A phenylalanine on a target helix, flanked by leucines and tryptophans, marked the middle of a largely hydrophobic site on a putative bacterial colanic acid biosynthesis acetyltransferase. Every structure and outcome described here was computed, and none was measured.

Target sequence: MHAWRRFLLRCFGARIGTGAHPYPKCRVWAPWNLVMGAHSCLADHVDCYSVAPITIGAYATVSQYSYLCAATHDYSADDFALRPKPITIGARAWVAADAFVGPGVTVGEGAVVGARASVFKDVPAWAVVGGNPARFLKWRVIRDGTTERS

Starting minibinder, 73 residues: DPEDEFEEMLKELMEMVDNAFEAFKEMLRMAKRSGGSSGAPKEARRELVMMVLAALRVLVKMIKEFEEEREAR

In silico complex, binder last:
């Protein structure tokens, strides 16, 4: 199942790492703009709006119903022009269910975007954010109990 | 059972093609509005050709696997 989905995406130009899990019901718009790192996951019903590059880091998970929106429209322009801006989901990051990640956002390594959060600004590495608009809640706790590496 | 698998794979392929074409149309609109002239039509044609080739490659693999599965059972 995942082997077929990886093959399909790769044929359309996606770069899919070893053991990555692009679920079949994940909607990928422009696969040639998608990079999935090793062991990363795009769950069912994720909308991967990759009209600009979207990079999912190794071991990162984007949970069901989340929306990676790599473009917005310029509502100030006469032609309502589409403005593509790339998204990066850092290695080991977790975008929980039904979250929105806006254009141009970098979700840092190990960061957590809480369920139903709406992210319009970069999320620092190992930060936990939530809400709409998303705000910092706390640092992600790691095995040794310290707030991450720098 | 092989027929059901083939139909599901075809459905996935068709959905991928549909989404890719919609994305391509959005990107083409961007290129026309931002310059109106330059290399946008050439890049658009290249993207379209690459998309068609991708769809054909997938379809060939699907047909080969379908025939192999029928031969096995």
């Amino acid at each position: 199942m995942h082997a077929w989905r990886r093959f399909l995406l790769r044929c359309f130009g996606a770069r899919i790492g070893t053991g990555a899990h692009p679920y079949p019901k994940c909607r990928v718009w422009a696969p040639w703009n998608l990079v999935m790192g090793a062991h990363s996951c795009l769950a069912d019903h994720v909308d991967c709006y990759s009209v600009a590059p979207i990079t999912i880091g190794a071991y990162a998970t984007v949970s069901q119903y989340s929306y990676l929106c790599a473009a917005t429209h310029d509502y100030s322009a006469d032609d309502f022009a589409l403005r593509p801006k790339p998204i990066t989901i850092g290695a080991r990051a977790w975008v929980a269910a039904d979250a929105f990640v806006g254009p141009g956002v970098t979700v840092g390594e190990g960061a957590v975007v809480g369920a139903r959060a709406s992210v319009f600004k970069d999320v620092p590495a190992w930060a936990v954010v939530g809400g709409n608009p998303a705000r910092f809640l706390k640092w992600r706790v790691i095995r040794d109990g310290t707030t991450e590496r720098s | 059972d092989p027929e059901d698998e083939f139909e599901e794979m075809l459905k996935e392929l068709m959905e991928m093609v549909d989404n890719a074409f919609e994305a391509f149309k959005e990107m083409l609109r961007m290129a026309k509005r931002s310059g109106g002239s330059s290399g946008a039509p050439k890049e658009a044609r290249r993207e379209l050709v690459m998309m068609v080739l991708a769809a054909l490659r997938v379809l060939v693999k699907m047909i080969k696997e379908f025939e192999e599965e029928r031969e096995a059972r």

The binder's first helix ran from target W4, past F12, to the loop bearing W29 and onward to L82. Its second helix lay against target W4, F7, C11 and F12. Each step made substitutions in the parent sequence, meaning the best design up to that point.

## Step 1: positions 20 and 57

A to V at position 20, with R to Q at position 57, was predicted to bind worse. Valine reached target F12 and P31 but lost alanine's backbone hydrogen bond to target W29, while glutamine gave up contact with target C11. Either loss may have mattered, and the parent sequence stayed.

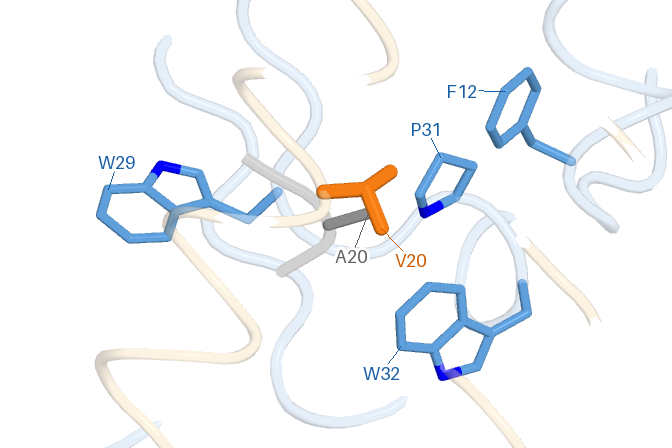
A to V at position 20, with the old side chain gray, the new one orange, and target F12, W29, P31 and W32 blue. Dashes in these pictures mark polar contacts in a single prediction; the discussion ignores those that don't recur across predictions.

## Step 2: positions 13, 23 and 26

L to Y at position 13, A to L at position 23 and E to A at position 26 were strongly disfavored by the calculation, which found no reliable placement for the binder. Binder L13 had rested on target F12, and A23 on target W29 and A30, so larger side chains may not have fitted.

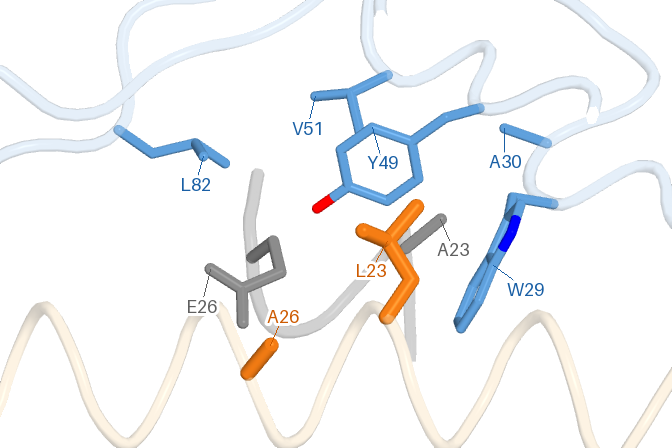
A to L at position 23 and E to A at position 26, near target W29, A30, Y49 and L82.

## Step 3: positions 47 and 58

E to F at position 47 and V to A at position 58 were predicted to be neutral and were not kept. Phenylalanine settled against target W32, whereas alanine surrendered valine's packing against target W4, L8 and C11. Gain and loss may have cancelled.

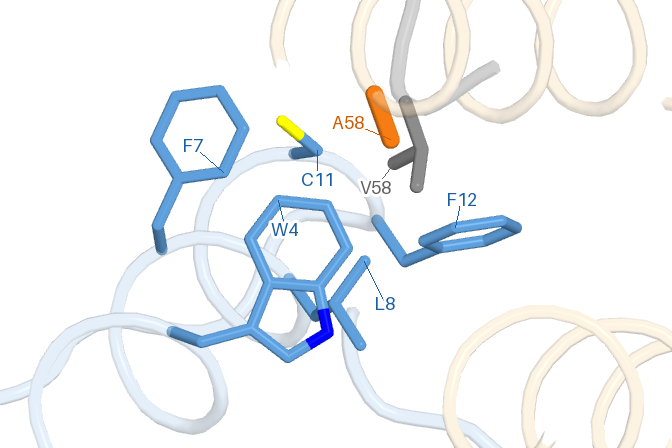
V to A at position 58, facing target W4, F7, L8 and C11.

## Step 4: positions 23, 33 and 55

A to D at position 23, R to I at position 33 and A to K at position 55 were predicted to bind far worse, leaving the binding mode uncertain. Binder R33 and A55 had only grazed the target. Burying a charge against target W29 and A30 was one plausible cause.

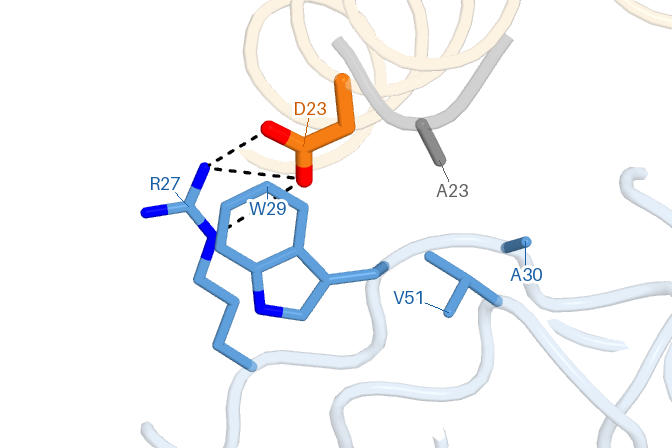
A to D at position 23, near target R27, W29, A30 and V51.

## Step 5: positions 12 and 22

E to R at position 12 with E to L at position 22 underperformed badly in silico and gave no dependable complex. Binder E12 had formed a hydrogen bond to target W4 and a salt bridge to R5, while E22 had leaned on target W29. Arginine probably turned the attraction to R5 into repulsion, though it was not tested alone.

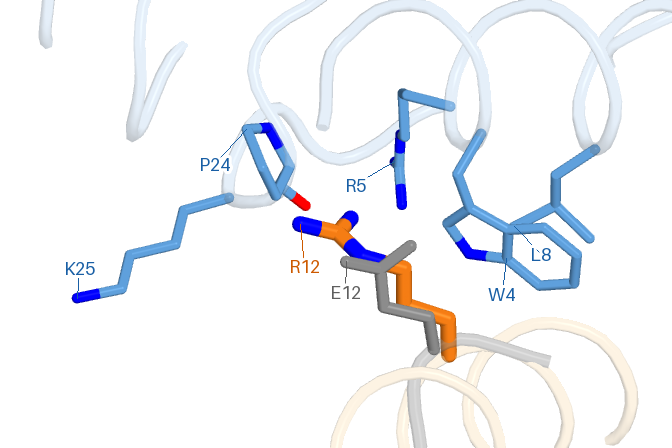
E to R at position 12, laid onto the earlier design's pose, near target W4 and R5.

## Step 6: positions 9 and 20

M to Q at position 9 and A to S at position 20 were predicted to bind better, and both entered the parent sequence. Glutamine still lay against target W4, and serine kept the backbone bond to target W29 and the packing against W32. The second helix added contacts with target F7 and C11, but nothing at the substituted positions explained the gain.

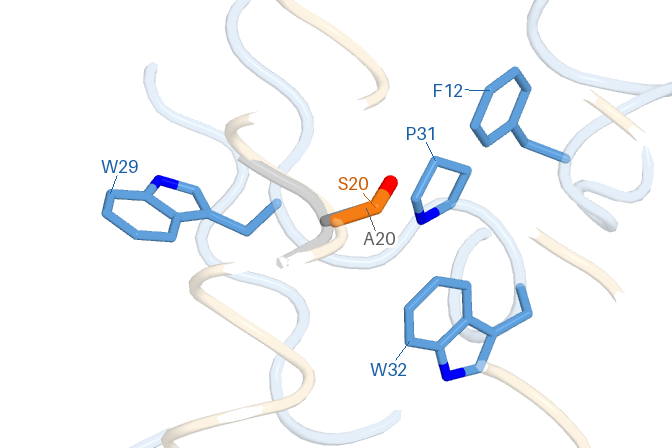
A to S at position 20, beside target F12, W29, P31 and W32.

## Step 7: positions 24 and 26

The calculation favored F to G at position 24 with E to A at position 26, and both were carried forward. Phenylalanine had made no lasting target contact, and glutamate had only brushed target Y49 and L82. Their replacements made little contact too, but binder M51 now reached target W32, while binder R33 lost a salt bridge to target D79. Removing bulk may have let the helices settle around W32.

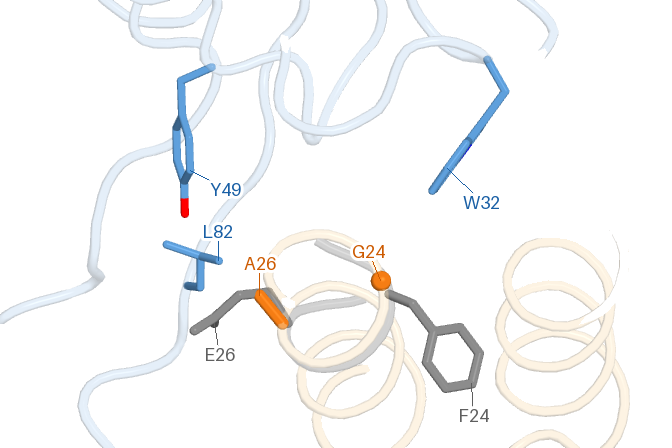
F to G at position 24 and E to A at position 26, near target W32, Y49 and L82.

## Step 8: positions 19 and 30

N to R at position 19 and M to F at position 30 left predicted binding about level, so the parent sequence stood. Arginine kept contact with target R27 and W29 and hydrogen-bonded to the V28 backbone, but approached the like-charged R5. Phenylalanine held target P84 and lost L82.

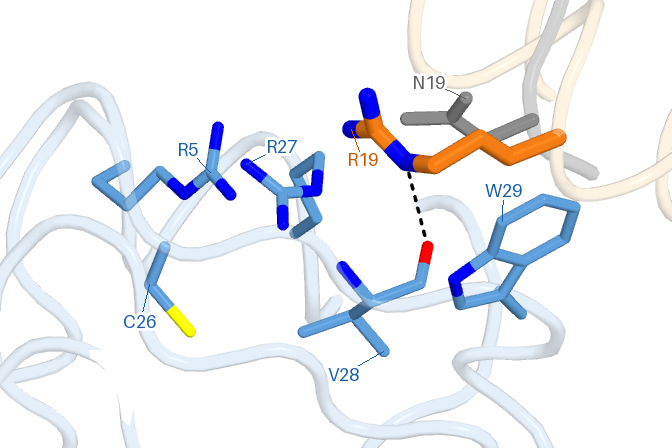
N to R at position 19, near target R5, R27, V28 and W29.

## Step 9: positions 9 and 55

Q to R at position 9 with A to I at position 55 was predicted to be neutral and was set aside. Arginine lay against target W4 as glutamine had, and isoleucine, like alanine, only skimmed target F12. The tryptophan ring appeared to accept several long, flexible neighbors.

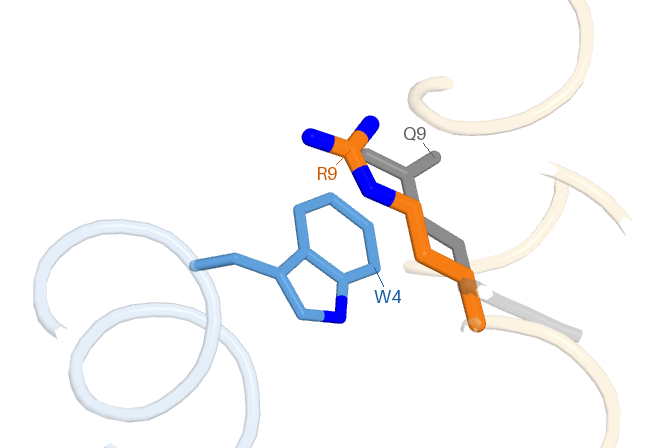
Q to R at position 9, beside target W4.

## Step 10: positions 16, 19 and 47

M to I at position 16, N to D at position 19 and E to Q at position 47 were predicted to be deleterious. Isoleucine retained target L8 and F12 but lost L9 and P31. Aspartate gained a salt bridge to target R27, and glutamine stayed against target W32. The new ion pair may not have repaid the loss of methionine's reach.

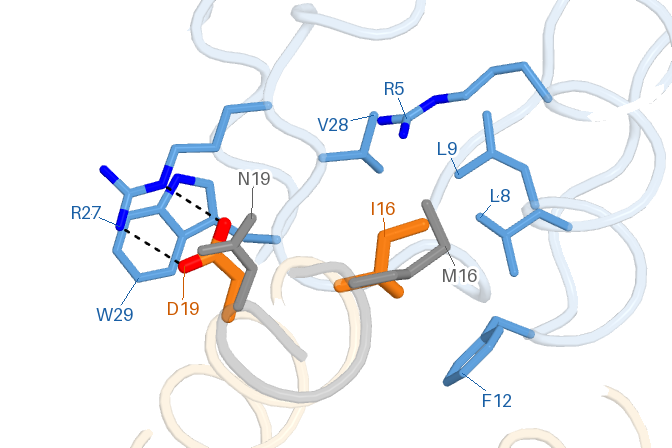
M to I at position 16 and N to D at position 19, near target L8, L9, F12 and R27.

## Step 11: positions 9 and 22

Q to V at position 9 and E to I at position 22 underperformed the parent sequence in silico. The positions still touched target W4 and W29, respectively, so the contacts did not explain the decline. Both new residues branch at the beta carbon, which generally suits a helix less well.

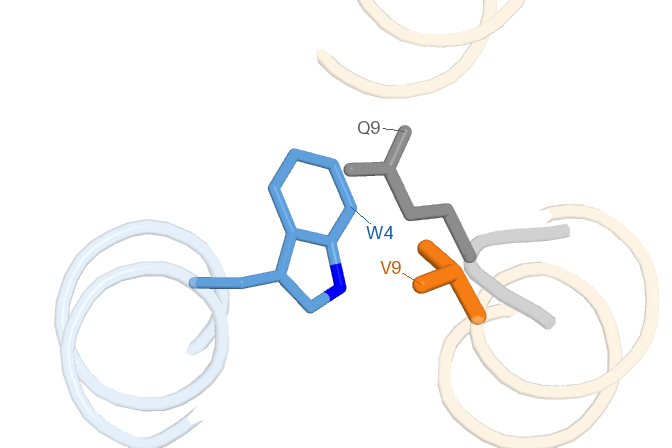
Q to V at position 9, beside target W4.

## Step 12: positions 9, 19 and 47

Q to V at position 9, N to M at position 19 and E to S at position 47 were predicted to bind far worse. Valine stayed on target W4, and methionine added target V28 to R27 and W29, but serine scarcely reached target W32, where glutamate had packed. These modest shifts did not account for so large a drop.

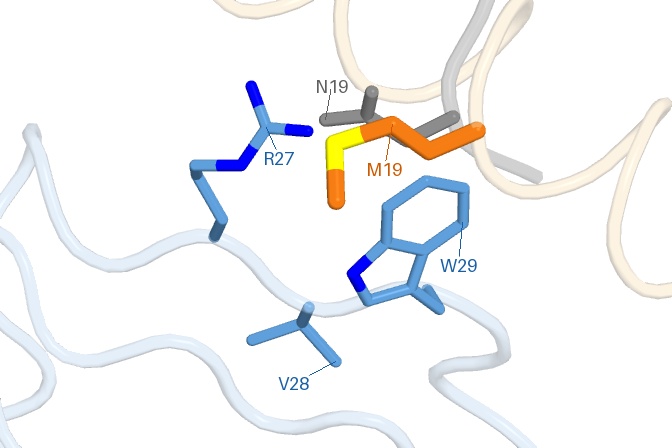
N to M at position 19, against target R27, V28 and W29.

## Step 13: positions 27, 42 and 51

M to I at position 27, K to Q at position 42 and M to V at position 51 were predicted to be beneficial and joined the parent sequence. Isoleucine preserved packing against target W32 and V51, and position 42 remained without a stable target partner. The new valine kept target W32 but released F12. Binder E47 gained a hydrogen bond to W32, and binder R33 regained its salt bridge to target D79, suggesting that shorter side chains allowed a closer fit.

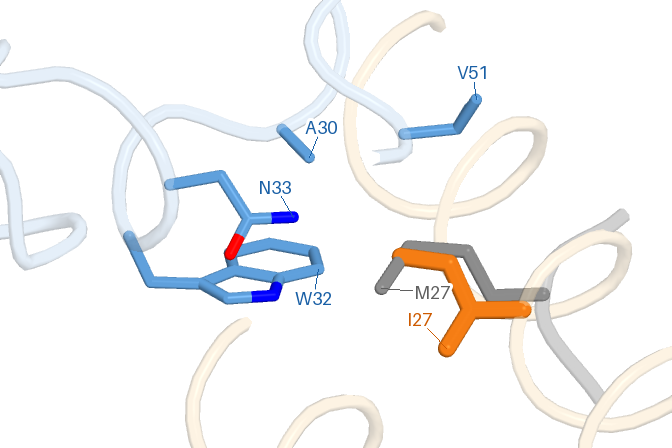
M to I at position 27, near target A30, W32, N33 and V51.

## Step 14: positions 16, 19 and 24

The calculation disfavored M to I at position 16, N to D at position 19 and G to A at position 24. Alanine met target W32 more fully than glycine, and aspartate again paired with target R27, while isoleucine gained target R5 but lost P31. The pair shared with step 10 was the likely cause, though its members were never separated.

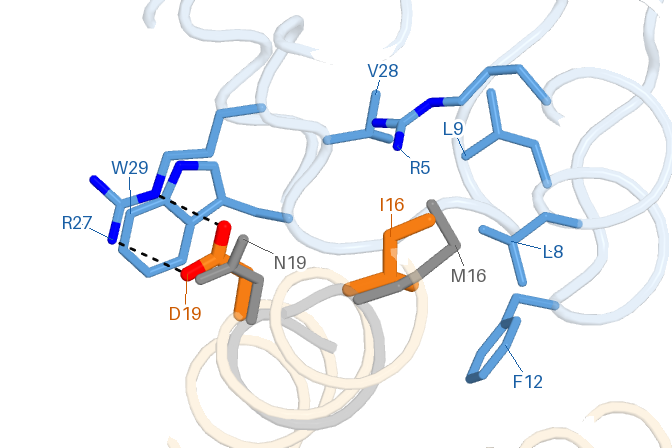
M to I at position 16 and N to D at position 19, near target R5, L8, F12 and R27.

## Step 15: positions 30 and 47

M to I at position 30 and E to Q at position 47 roughly matched the parent sequence in silico without replacing it. Isoleucine covered target L82 and P84 as methionine had. Glutamine stayed against target W32 without glutamate's hydrogen bond, suggesting that this bond contributed little.

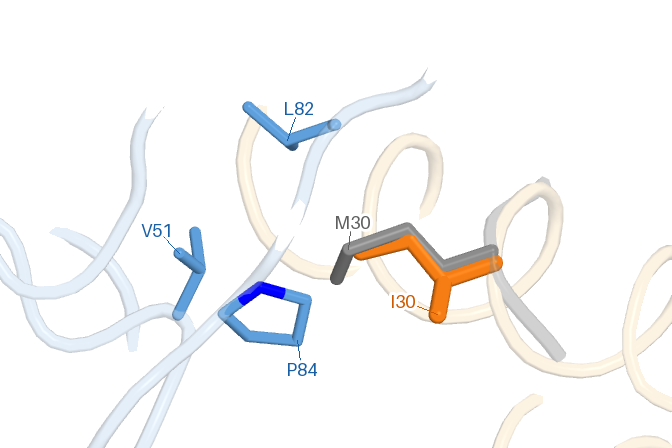
M to I at position 30, near target V51, L82 and P84.

## Step 16: positions 19 and 23

N to Y at position 19 with A to D at position 23 was predicted to be severely deleterious, and the binder could not be placed with confidence. Asparagine had lain against target R27 and W29, and alanine against W29 and A30. As in step 4, aspartate was suspect, although tyrosine's bulk may have contributed.

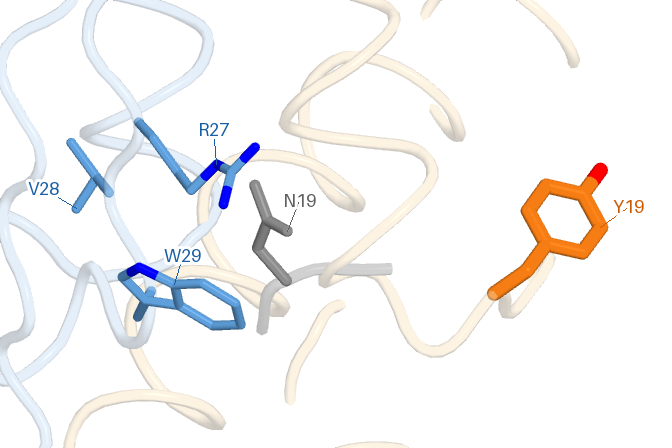
N to Y at position 19, laid onto the earlier design's pose, near target R27, V28 and W29.

## Step 17: positions 12 and 61

E to I at position 12 and K to M at position 61 were predicted to bind worse. Isoleucine touched target W4, R5 and P24 but could not form glutamate's salt bridge to R5. Methionine simply took over lysine's contact with target F7. Together with step 5, this suggested a preference for negative charge at position 12.

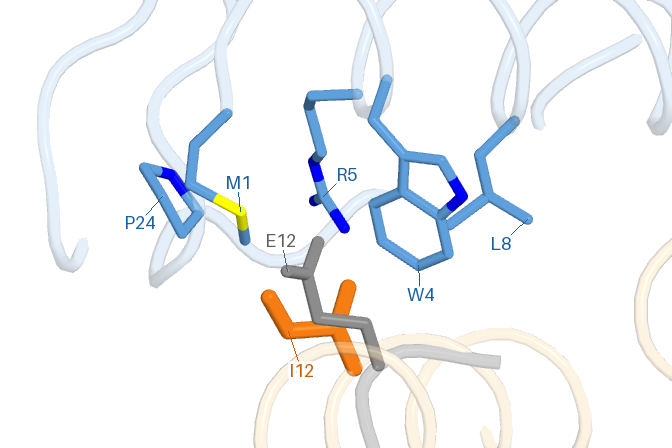
E to I at position 12, near target W4, R5 and P24.

## Step 18: positions 33 and 57

R to Q at position 33 and R to K at position 57 were predicted to be neutral and were not adopted. Glutamine lost the salt bridge to target D79, while lysine met target C11 more fully than arginine had. An ion pair at the interface rim may have been worth little.

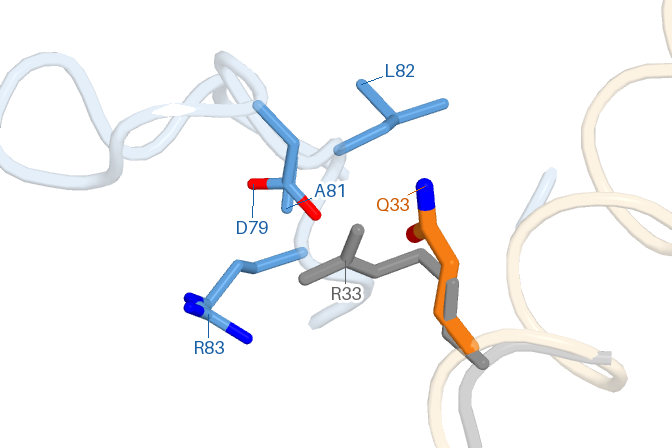
R to Q at position 33, near target D79, A81 and L82.

## The resulting design

The best design came from step 13 and was predicted to bind far better than the start, with a confidently modelled interface. It carried Q9, S20, G24, A26, I27, Q42 and V51.

Final sequence: DPEDEFEEQLKELMEMVDNSFEAGKAILRMAKRSGGSSGAPQEARRELVMVVLAALRVLVKMIKEFEEEREAR

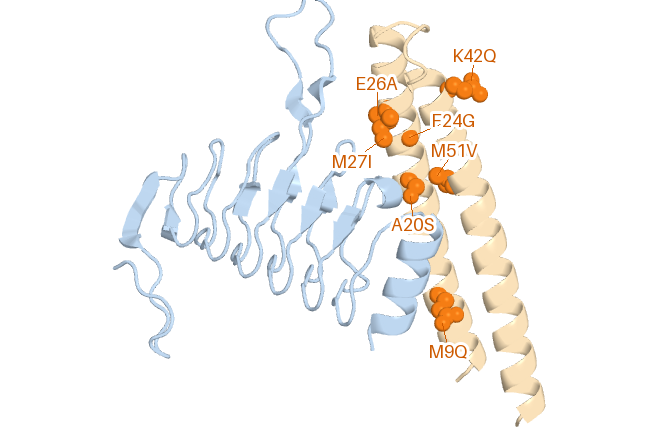
The whole final complex, with the target pale blue, the binder pale orange, and side chains that differ from the start as orange spheres.

The predictions favored a hydrophobic center, with binder L13, M16, V17 and A54 around target F12, and the flexible M16 reaching on to target P31. Binder V58 and M62 covered target W4, while compact I27 and V51 flanked target W32. Small residues were favored at binder positions 20 and 23, beside target W29, and jointly at 24 and 26. The calculations also preferred glutamate at position 12, opposite target R5, and a long side chain such as glutamine at position 9. Positions 30 and 33 appeared more tolerant.

Because substitutions always came in groups, the features to avoid remained inferences. The predictions disfavored designs with bulk or charge at position 23, loss of the acid at 12, or beta-branched residues at 9, 16 and 20, even when they gained new contacts.